Student: The target is a GINS family protein of the DNA replication complex, from a Nitrososphaerales archaeon, possibly a single domain.

Target: MNESILNRIYALMELESRSDKLAKMPKNFYRDVAICMKKILNGANQNEKNIVSNLALEERGMIEKLIDRLIELRMRKASQLNDTENLTPEERYIMEPLSQLDRRRKRVGWAIKSGQPSRLDAIYDELASRLTMVRFLQPAPPIMGIDLRKYGPFEKEDIAIIPSENAKPLIKQNVVSEVWLDECNL

Starting minibinder: MSERFEIAVESEDRELIADAIEHADRLAEIYEEHLDSDDPDAEQYRENIRQLKESRERLEARL

Predicted starting complex, target first:
């Protein structure tokens, strides 16, 4: 009766593909998709091996694929245009680190070009003070943080706040995973 | 600029259409696999299959 969520995603992808600029998104579109996905997942849990469950699994898989592609397309375009007018709140959340990239590149470049190593030292201090909340996927021995403090030892499933520069290689090695407050205890 | 835009957009447009066709085909297969002449929903399933095949034809015409 109403246009399906998949057809709404298809329409947006086609509009975005035709546009040189970032297309205008319907208000609350990503929230509408999340609400729709919640309903689909509830239906699949009720009927495991029947037509309803099979239809829900197919719809879920297609929505997941299309949403990933829509976000990727829009974020690629947004990074190229340097224009935030048509970004959704969710997309602004994604893009915020990228907007800081240019400022940080210029800060480092200026410190070097102006011959001011003390401004690089200030950046090193900021890095050492930046923290990331992680969950340990396996036990870990004590580590020396970039801030010259000792962290750990840790057990599997420990939650810890460690310097972000130390967290990066541990995330890459699958020793930890980054967590957000809404994933933990709030 | 236009070459970069055309390649990325056209590739994703064609891929999007192909994905939609595959989705319609998989849905039709699901209905066909559950089609039973004794099922009270059988007539509805046949109509759903017909609509899915019509959608597939319209999408294929755009390739």
């Amino acid at each position: 009766m109403n246009e399906s969520i998949l057809n709404r995603i298809y329409a947006l992808m086609e509009l975005e593909s035709r546009s040189d600029k970032l297309a205008k998104m319907p208000k609350n579109f990503y929230r509408d998709v999340a609400i729709c996905m919640k309903k689909i997942l509830n239906g699949a849990n009720q009927n495991e091996k029947n037509i309803v469950s099979n239809l829900a699994l197919e719809e879920r898989g297609m929505i997941e694929k299309l949403i990933d592609r829509l976000i990727e397309l829009r974020m690629r375009k947004a990074s190229q245009l340097n224009d935030t007018e048509n970004l959704t709140p969710e997309e602004r959340y994604i893009m915020e680190p990228l907007s800081q990239l240019d400022r940080r590149r210029k800060r480092v470049g200026w410190a070097i070009k102006s011959g001011q190593p003390s401004r690089l030292d200030a950046i090193y201090d900021e890095l050492a003070s930046r923290l990331t909340m992680v969950r340990f996927l396996q036990p870990a021995p004590p580590i020396m943080g970039i801030d010259l403090r000792k962290y750990g030892p840790f057990e599997k499933e420990d939650i810890a706040i460690i310097p972000s520069e130390n967290a990066k290689p541990l995330i890459k090695q699958n020793v930890v995973s980054e967590v957000w407050l809404d994933e933990c205890n709030l | 600029m236009s070459e970069r835009f055309e390649i990325a957009v056209e590739s994703e447009d064609r891929e999007l259409i192909a994905d939609a066709i595959e989705h319609a085909d998989r849905l039709a297969e699901i209905y066909e696999e559950h089609l039973d002449s004794d099922d009270p929903d059988a007539e509805q399933y046949r109509e759903n299959i017909r609509q899915l095949k019509e959608s597939r034809e319209r999408l294929e015409a755009r390739l």

What is the site like?

Tutor: It is mostly helical. Target L6, Y10, M13, I51, L55 and M62 offer hydrophobic surface, flanked by charged E58, K65 and R69. The binder meets it mainly through its second helix. Every structure and outcome here reflects a model's prediction, not an experimental measurement.

Student: Binder E15 forms a salt bridge with target R69. What does E15→D do?

Tutor: It is predicted to be tolerated, with no real gain, so the parent sequence, our best so far, stays. The shorter aspartate only grazes R69, suggesting that this bridge is dispensable.

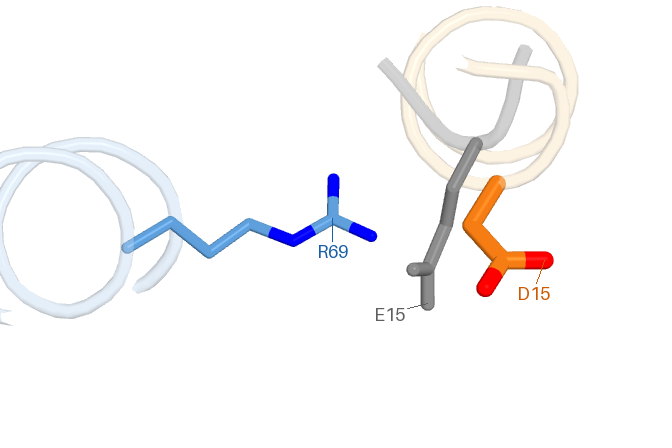
E15→D beside target R69, with the old side chain gray, the new one orange and target residues blue. Here and below, any dashes link polar atoms that lie close in one sampled model; the text goes by what most predictions agree on, which may be fewer bonds.

Student: What about R4→T with L27→W? Binder R4 has no stable contact, while L27 lies against target E58.

Tutor: Computed binding goes down sharply, and the binder cannot be placed reliably. Tryptophan may crowd the interface, but either edit could be responsible.

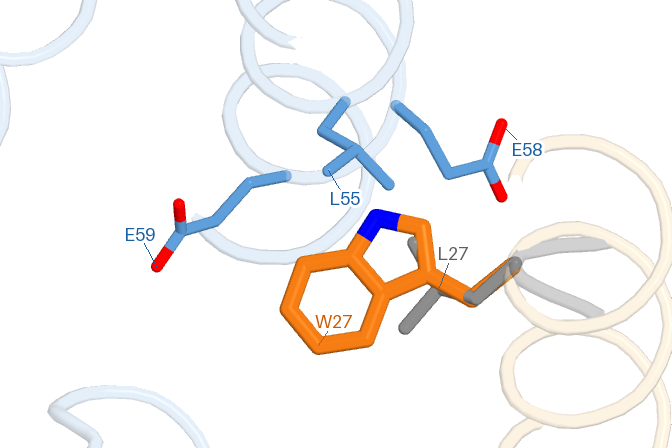
L27→W near target L55, E58 and E59.

Student: And H23→S with H34→V? Binder H23 touches target L6 and M62 and hydrogen-bonds to E58; H34 touches target I51.

Tutor: The pair is strongly disfavored by the calculation, leaving the binding mode uncertain. Both replacements are smaller and may leave gaps, though their effects cannot be separated.

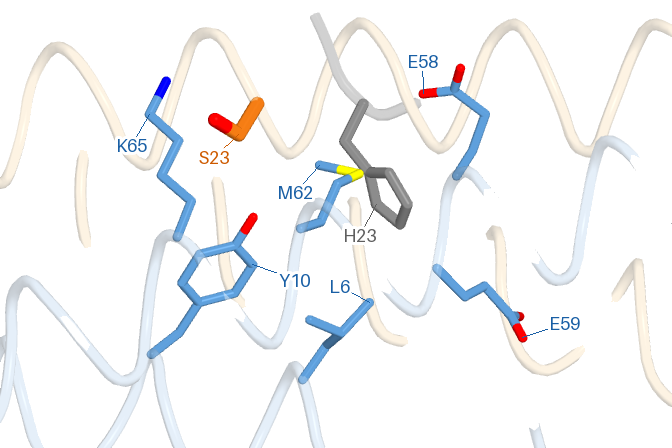
H23→S near target L6, E58 and M62.

Student: Binder Y31 covers target I51 and L55. How does Y31→P fare?

Tutor: It is predicted to be very damaging, with no dependable placement. Proline removes the aromatic ring and lacks a backbone NH, so it probably costs hydrophobic contact and distorts the second helix.

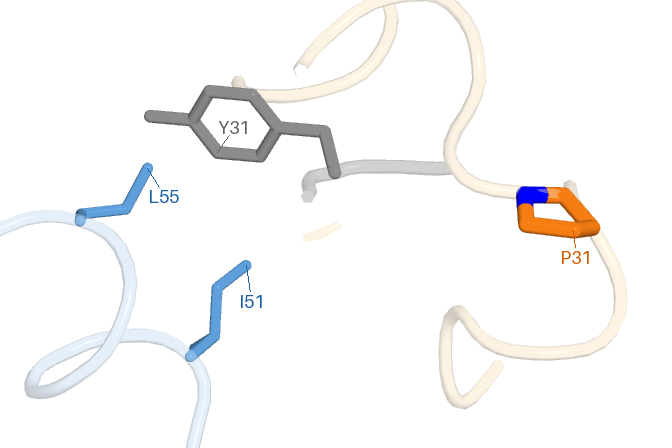
Y31→P overlaid on the parent pose, near target I51 and L55.

Student: Binder L16 nestles against target Y10 and M13. What happens with L16→I?

Tutor: Predicted binding is far weaker, and no convincing complex emerges. Isoleucine is similarly hydrophobic but branches nearer the backbone, which may suit both this pocket and the helix less well.

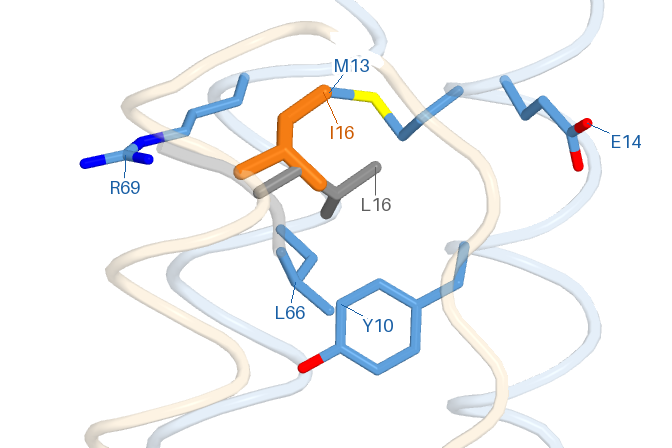
L16→I near target Y10 and M13.

Student: Neither binder A18 nor E33 consistently touches the target. What of A18→E with E33→K?

Tutor: This variant is far superior by the score and becomes the parent sequence. Neither new residue makes steady contact, but the binder's first helix now engages: the E3 backbone hydrogen-bonds to target N7, I7 touches that same asparagine, and R4 forms a salt bridge with target E59. The effect seems indirect, and the contacts don't reveal how either edit contributes.

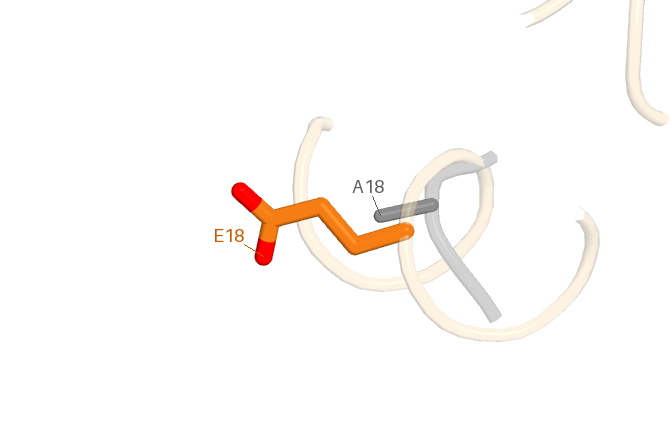
A18→E, with no target residue close enough to draw.

Student: Binder F5 just brushes target N7. What does F5→L do?

Tutor: Computed binding goes down. Leucine has no lasting target contact, and the first helix loses those new links to target N7 and E59, although binder V9 gains target Y10 and D19 gains target M62. Phenylalanine may help position that helix.

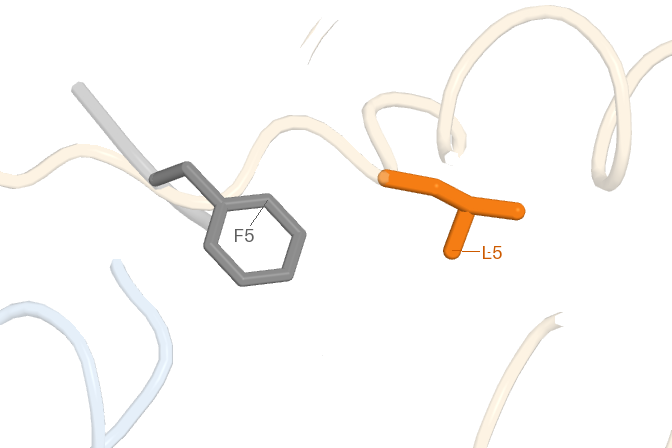
F5→L with the old binder overlaid on the new pose and no target residue close enough to draw.

Student: How about F5→S with H34→F? Besides F5's light touch on target N7, binder H34 contacts target N50 and I51 and hydrogen-bonds to the K49 backbone.

Tutor: Together they are predicted to be severely damaging, and the pose is unresolved. Phenylalanine cannot supply histidine's hydrogen bond, but replacing F5 already hurts, so the blame is unclear.

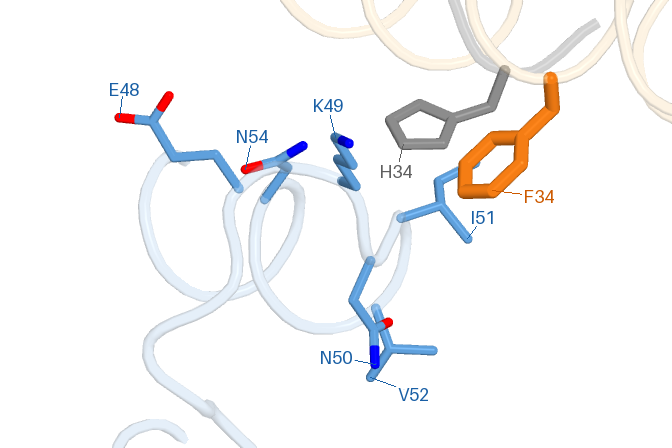
H34→F overlaid on the parent pose, near target K49, N50 and I51.

Student: Binder E22 forms a salt bridge with target K65, and H34 sits by target K49, N50 and I51. What about E22→M with H34→Q?

Tutor: Predicted binding is much weaker. Methionine makes no stable contact, while glutamine hydrogen-bonds to target N54 and the I51 backbone instead of K49. The first helix's contacts also rearrange. Losing the salt bridge may matter, but neither edit is isolated.

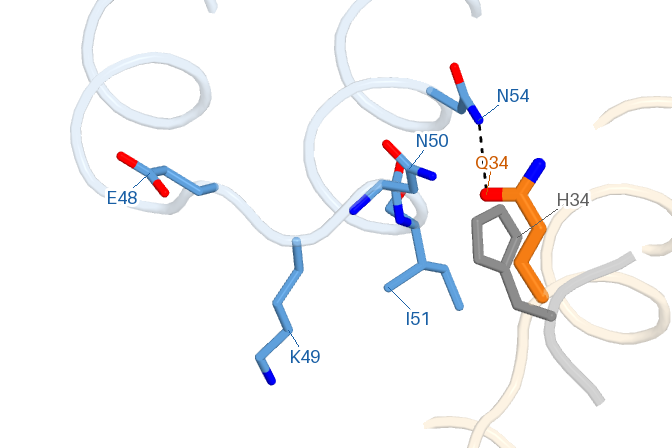
H34→Q near target K49, N50, I51 and N54.

Student: And I7→S with H23→M? Binder I7 touches target N7, Y10 and A11, while H23 spans target L6, E58 and M62.

Tutor: The variant is far inferior by the score, without a trustworthy pose. Serine gives up hydrophobic surface and methionine gives up the hydrogen bond to target E58; either loss might suffice.

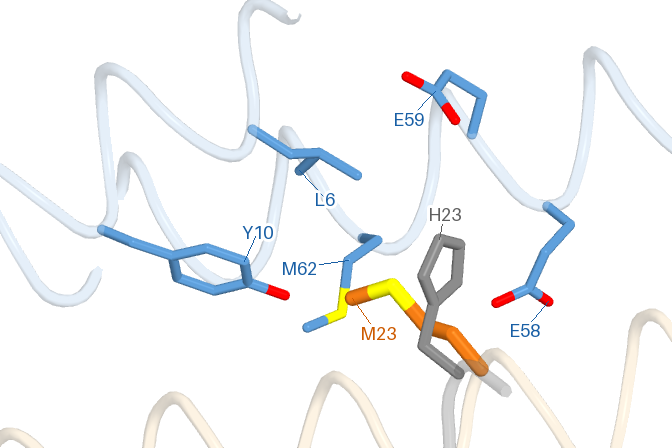
H23→M overlaid on the parent pose, near target L6, E58 and M62.

Student: What of E6→G with H23→I? Binder E6 skims target N7, and H23 has those same contacts.

Tutor: Computed binding goes down steeply, and the model settles on no clear arrangement. Glycine may loosen the first helix, and isoleucine cannot hydrogen-bond to target E58. H23 looks important, though each replacement comes with another edit.

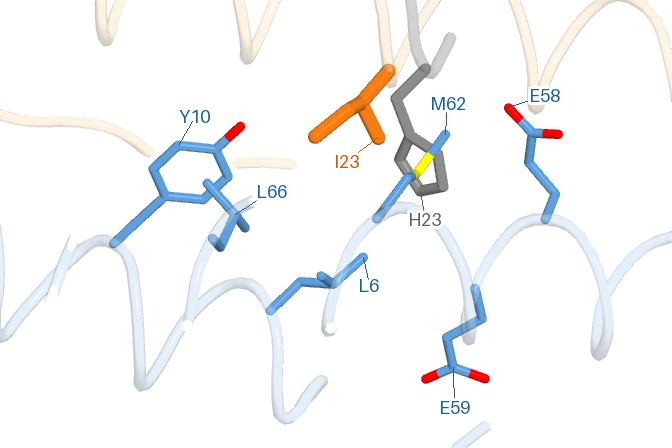
H23→I near target L6, E58 and M62.

Student: Binder E15 now rests against target R69. How does E15→Y fare?

Tutor: It is heavily disfavored by the calculation, with no credible docking. Since aspartate is tolerated in the starting design, this position may need a negative charge or modest size more than close contact.

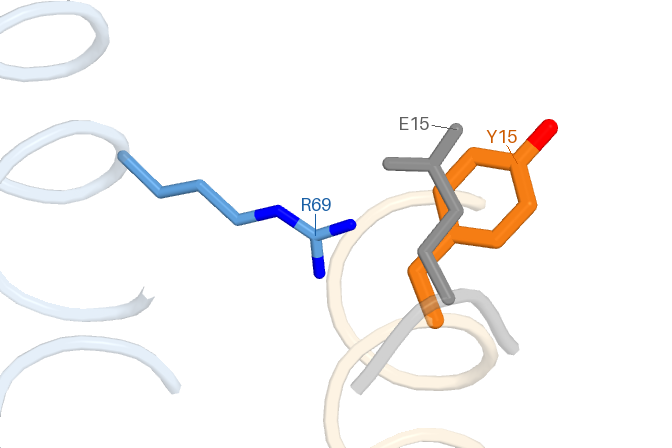
E15→Y beside target R69.

Student: Binder R4 has its salt bridge with target E59. What does R4→M do?

Tutor: It is predicted to be advantageous, and this variant becomes the parent sequence. Methionine settles against target L6, Y10 and M62, and its backbone hydrogen-bonds to target N7. Binder S2 takes over from E3 in hydrogen-bonding to N7, while I7 shifts from N7 toward target E14. Covering the hydrophobic patch with a flexible nonpolar chain probably outweighs the lost bridge.

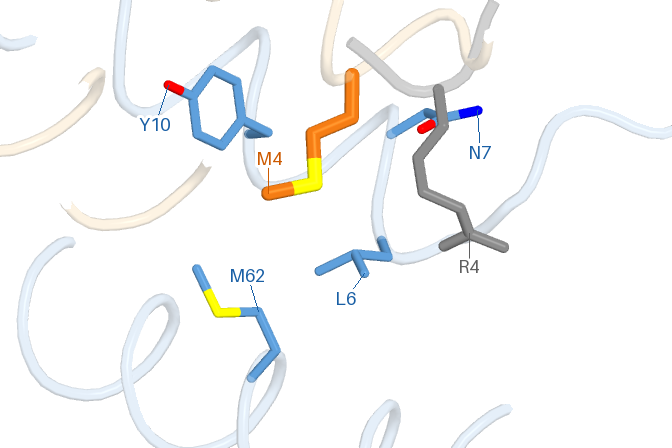
R4→M with the old binder overlaid on the new pose, near target L6, N7, Y10 and M62.

Student: Binder H34 now touches target N50, I51 and N54 and hydrogen-bonds to the K49 and I51 backbones. What about H34→Y?

Tutor: Computed binding is essentially unchanged, so H34 stays. Tyrosine touches target N50 and I51 and hydrogen-bonds to N54 and the K49 and N50 backbones, while binder I30 loses target E58. Another ring with a polar group can apparently do the same job.

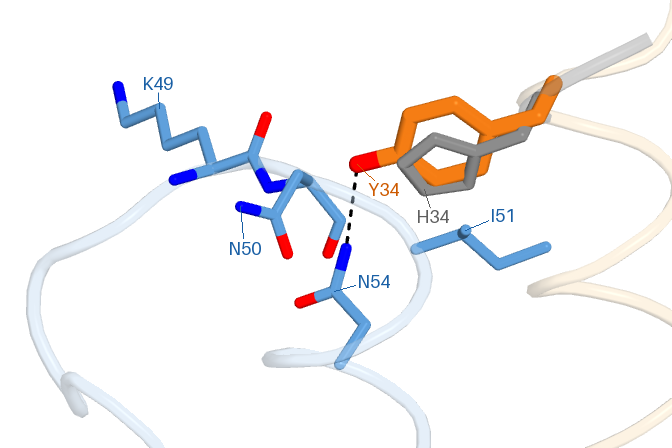
H34→Y near target K49, N50, I51 and N54.

Student: And E12→K with I17→L? Binder E12 only grazes target E14, as I17 does target Y10.

Tutor: The pair is about level by the score and is not carried forward. Both contacts remain marginal, which may explain why even a charge reversal has little effect.

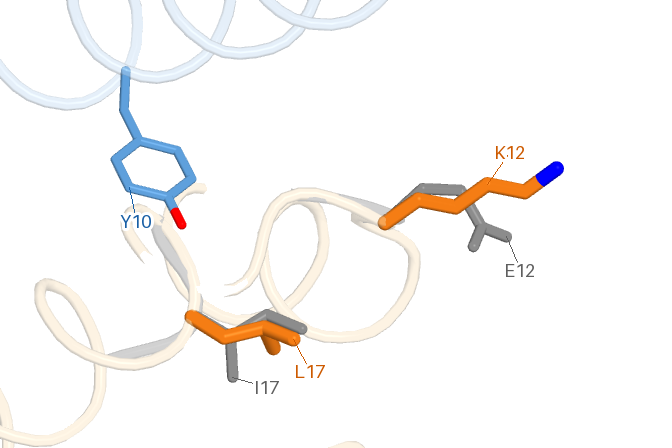
E12→K and I17→L, with target Y10.

Student: Binder S11 touches target E14, and R26 forms a salt bridge with target E58. What happens with S11→E and R26→W?

Tutor: Predicted binding is far weaker, and the binder's position is in doubt. One edit puts like charges together and the other swaps a bridge for a bulky ring, so either could be costly.

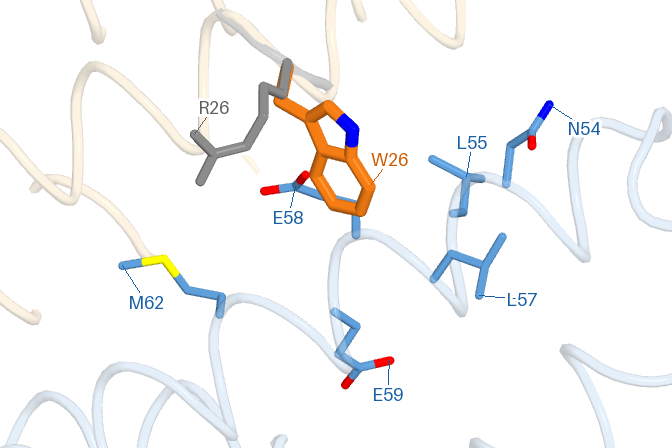
R26→W overlaid on the parent pose, near target N54, L55 and E58.

Student: Binder E3 leans on target N7. What does E3→D do?

Tutor: It is predicted to be tolerated but brings no gain, so E3 stays. Aspartate hardly reaches N7, and binder S2 loses its hydrogen bond there, suggesting that these edge contacts contribute little.

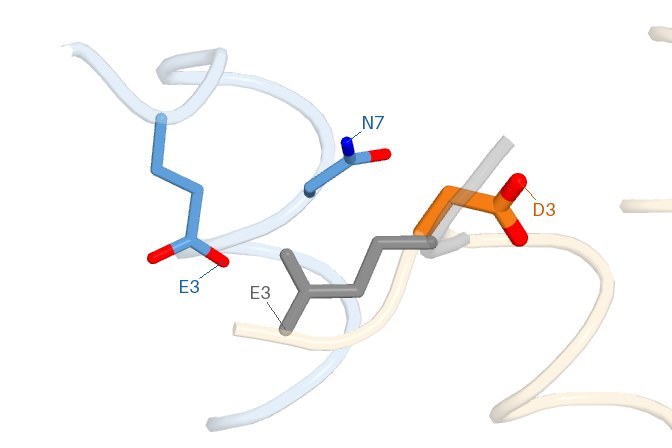
E3→D near target E3 and N7.

Student: Which design is best overall?

Tutor: The one carrying A18→E, E33→K and R4→M. It is far superior to the start by the score, with a confidently predicted interface.

Final binder: MSEMFEIAVESEDRELIEDAIEHADRLAEIYEKHLDSDDPDAEQYRENIRQLKESRERLEARL

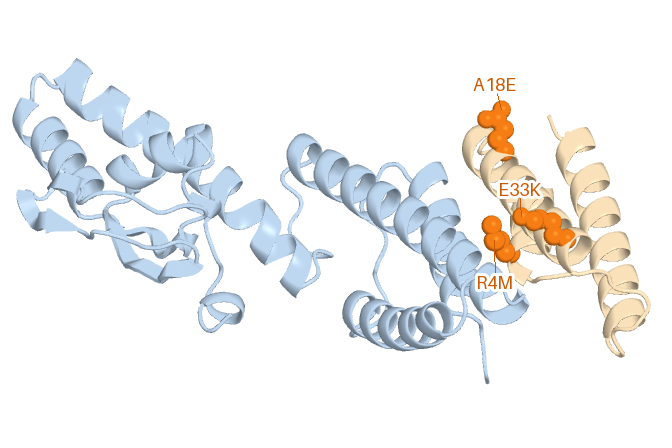
The final complex, with the target pale blue, the binder pale orange and side chains that differ from the start as orange spheres.

Student: So what does this target want from a binder?

Tutor: The predictions favor nonpolar cover along the helical face: binder M4 against target L6, Y10 and M62, L16 against target Y10 and M13, and Y31 against target I51 and L55. Binder I7, L27 and I30 extend that cover.

They also favor keeping complementary polar groups: binder H23 and R26 at target E58, and acidic D19 and E22 by target K65 and R69, although none is varied alone. Binder position 15 accepts glutamate or aspartate, and position 34 histidine or tyrosine. Away from the main interface, F5 and the E18 and K33 pair are worth retaining.

The predictions argue against proline at binder position 31, isoleucine at 16 and tyrosine at 15. Less certainly, because the edits come in pairs, they disfavor replacing H23 or putting tryptophan at 26 or 27.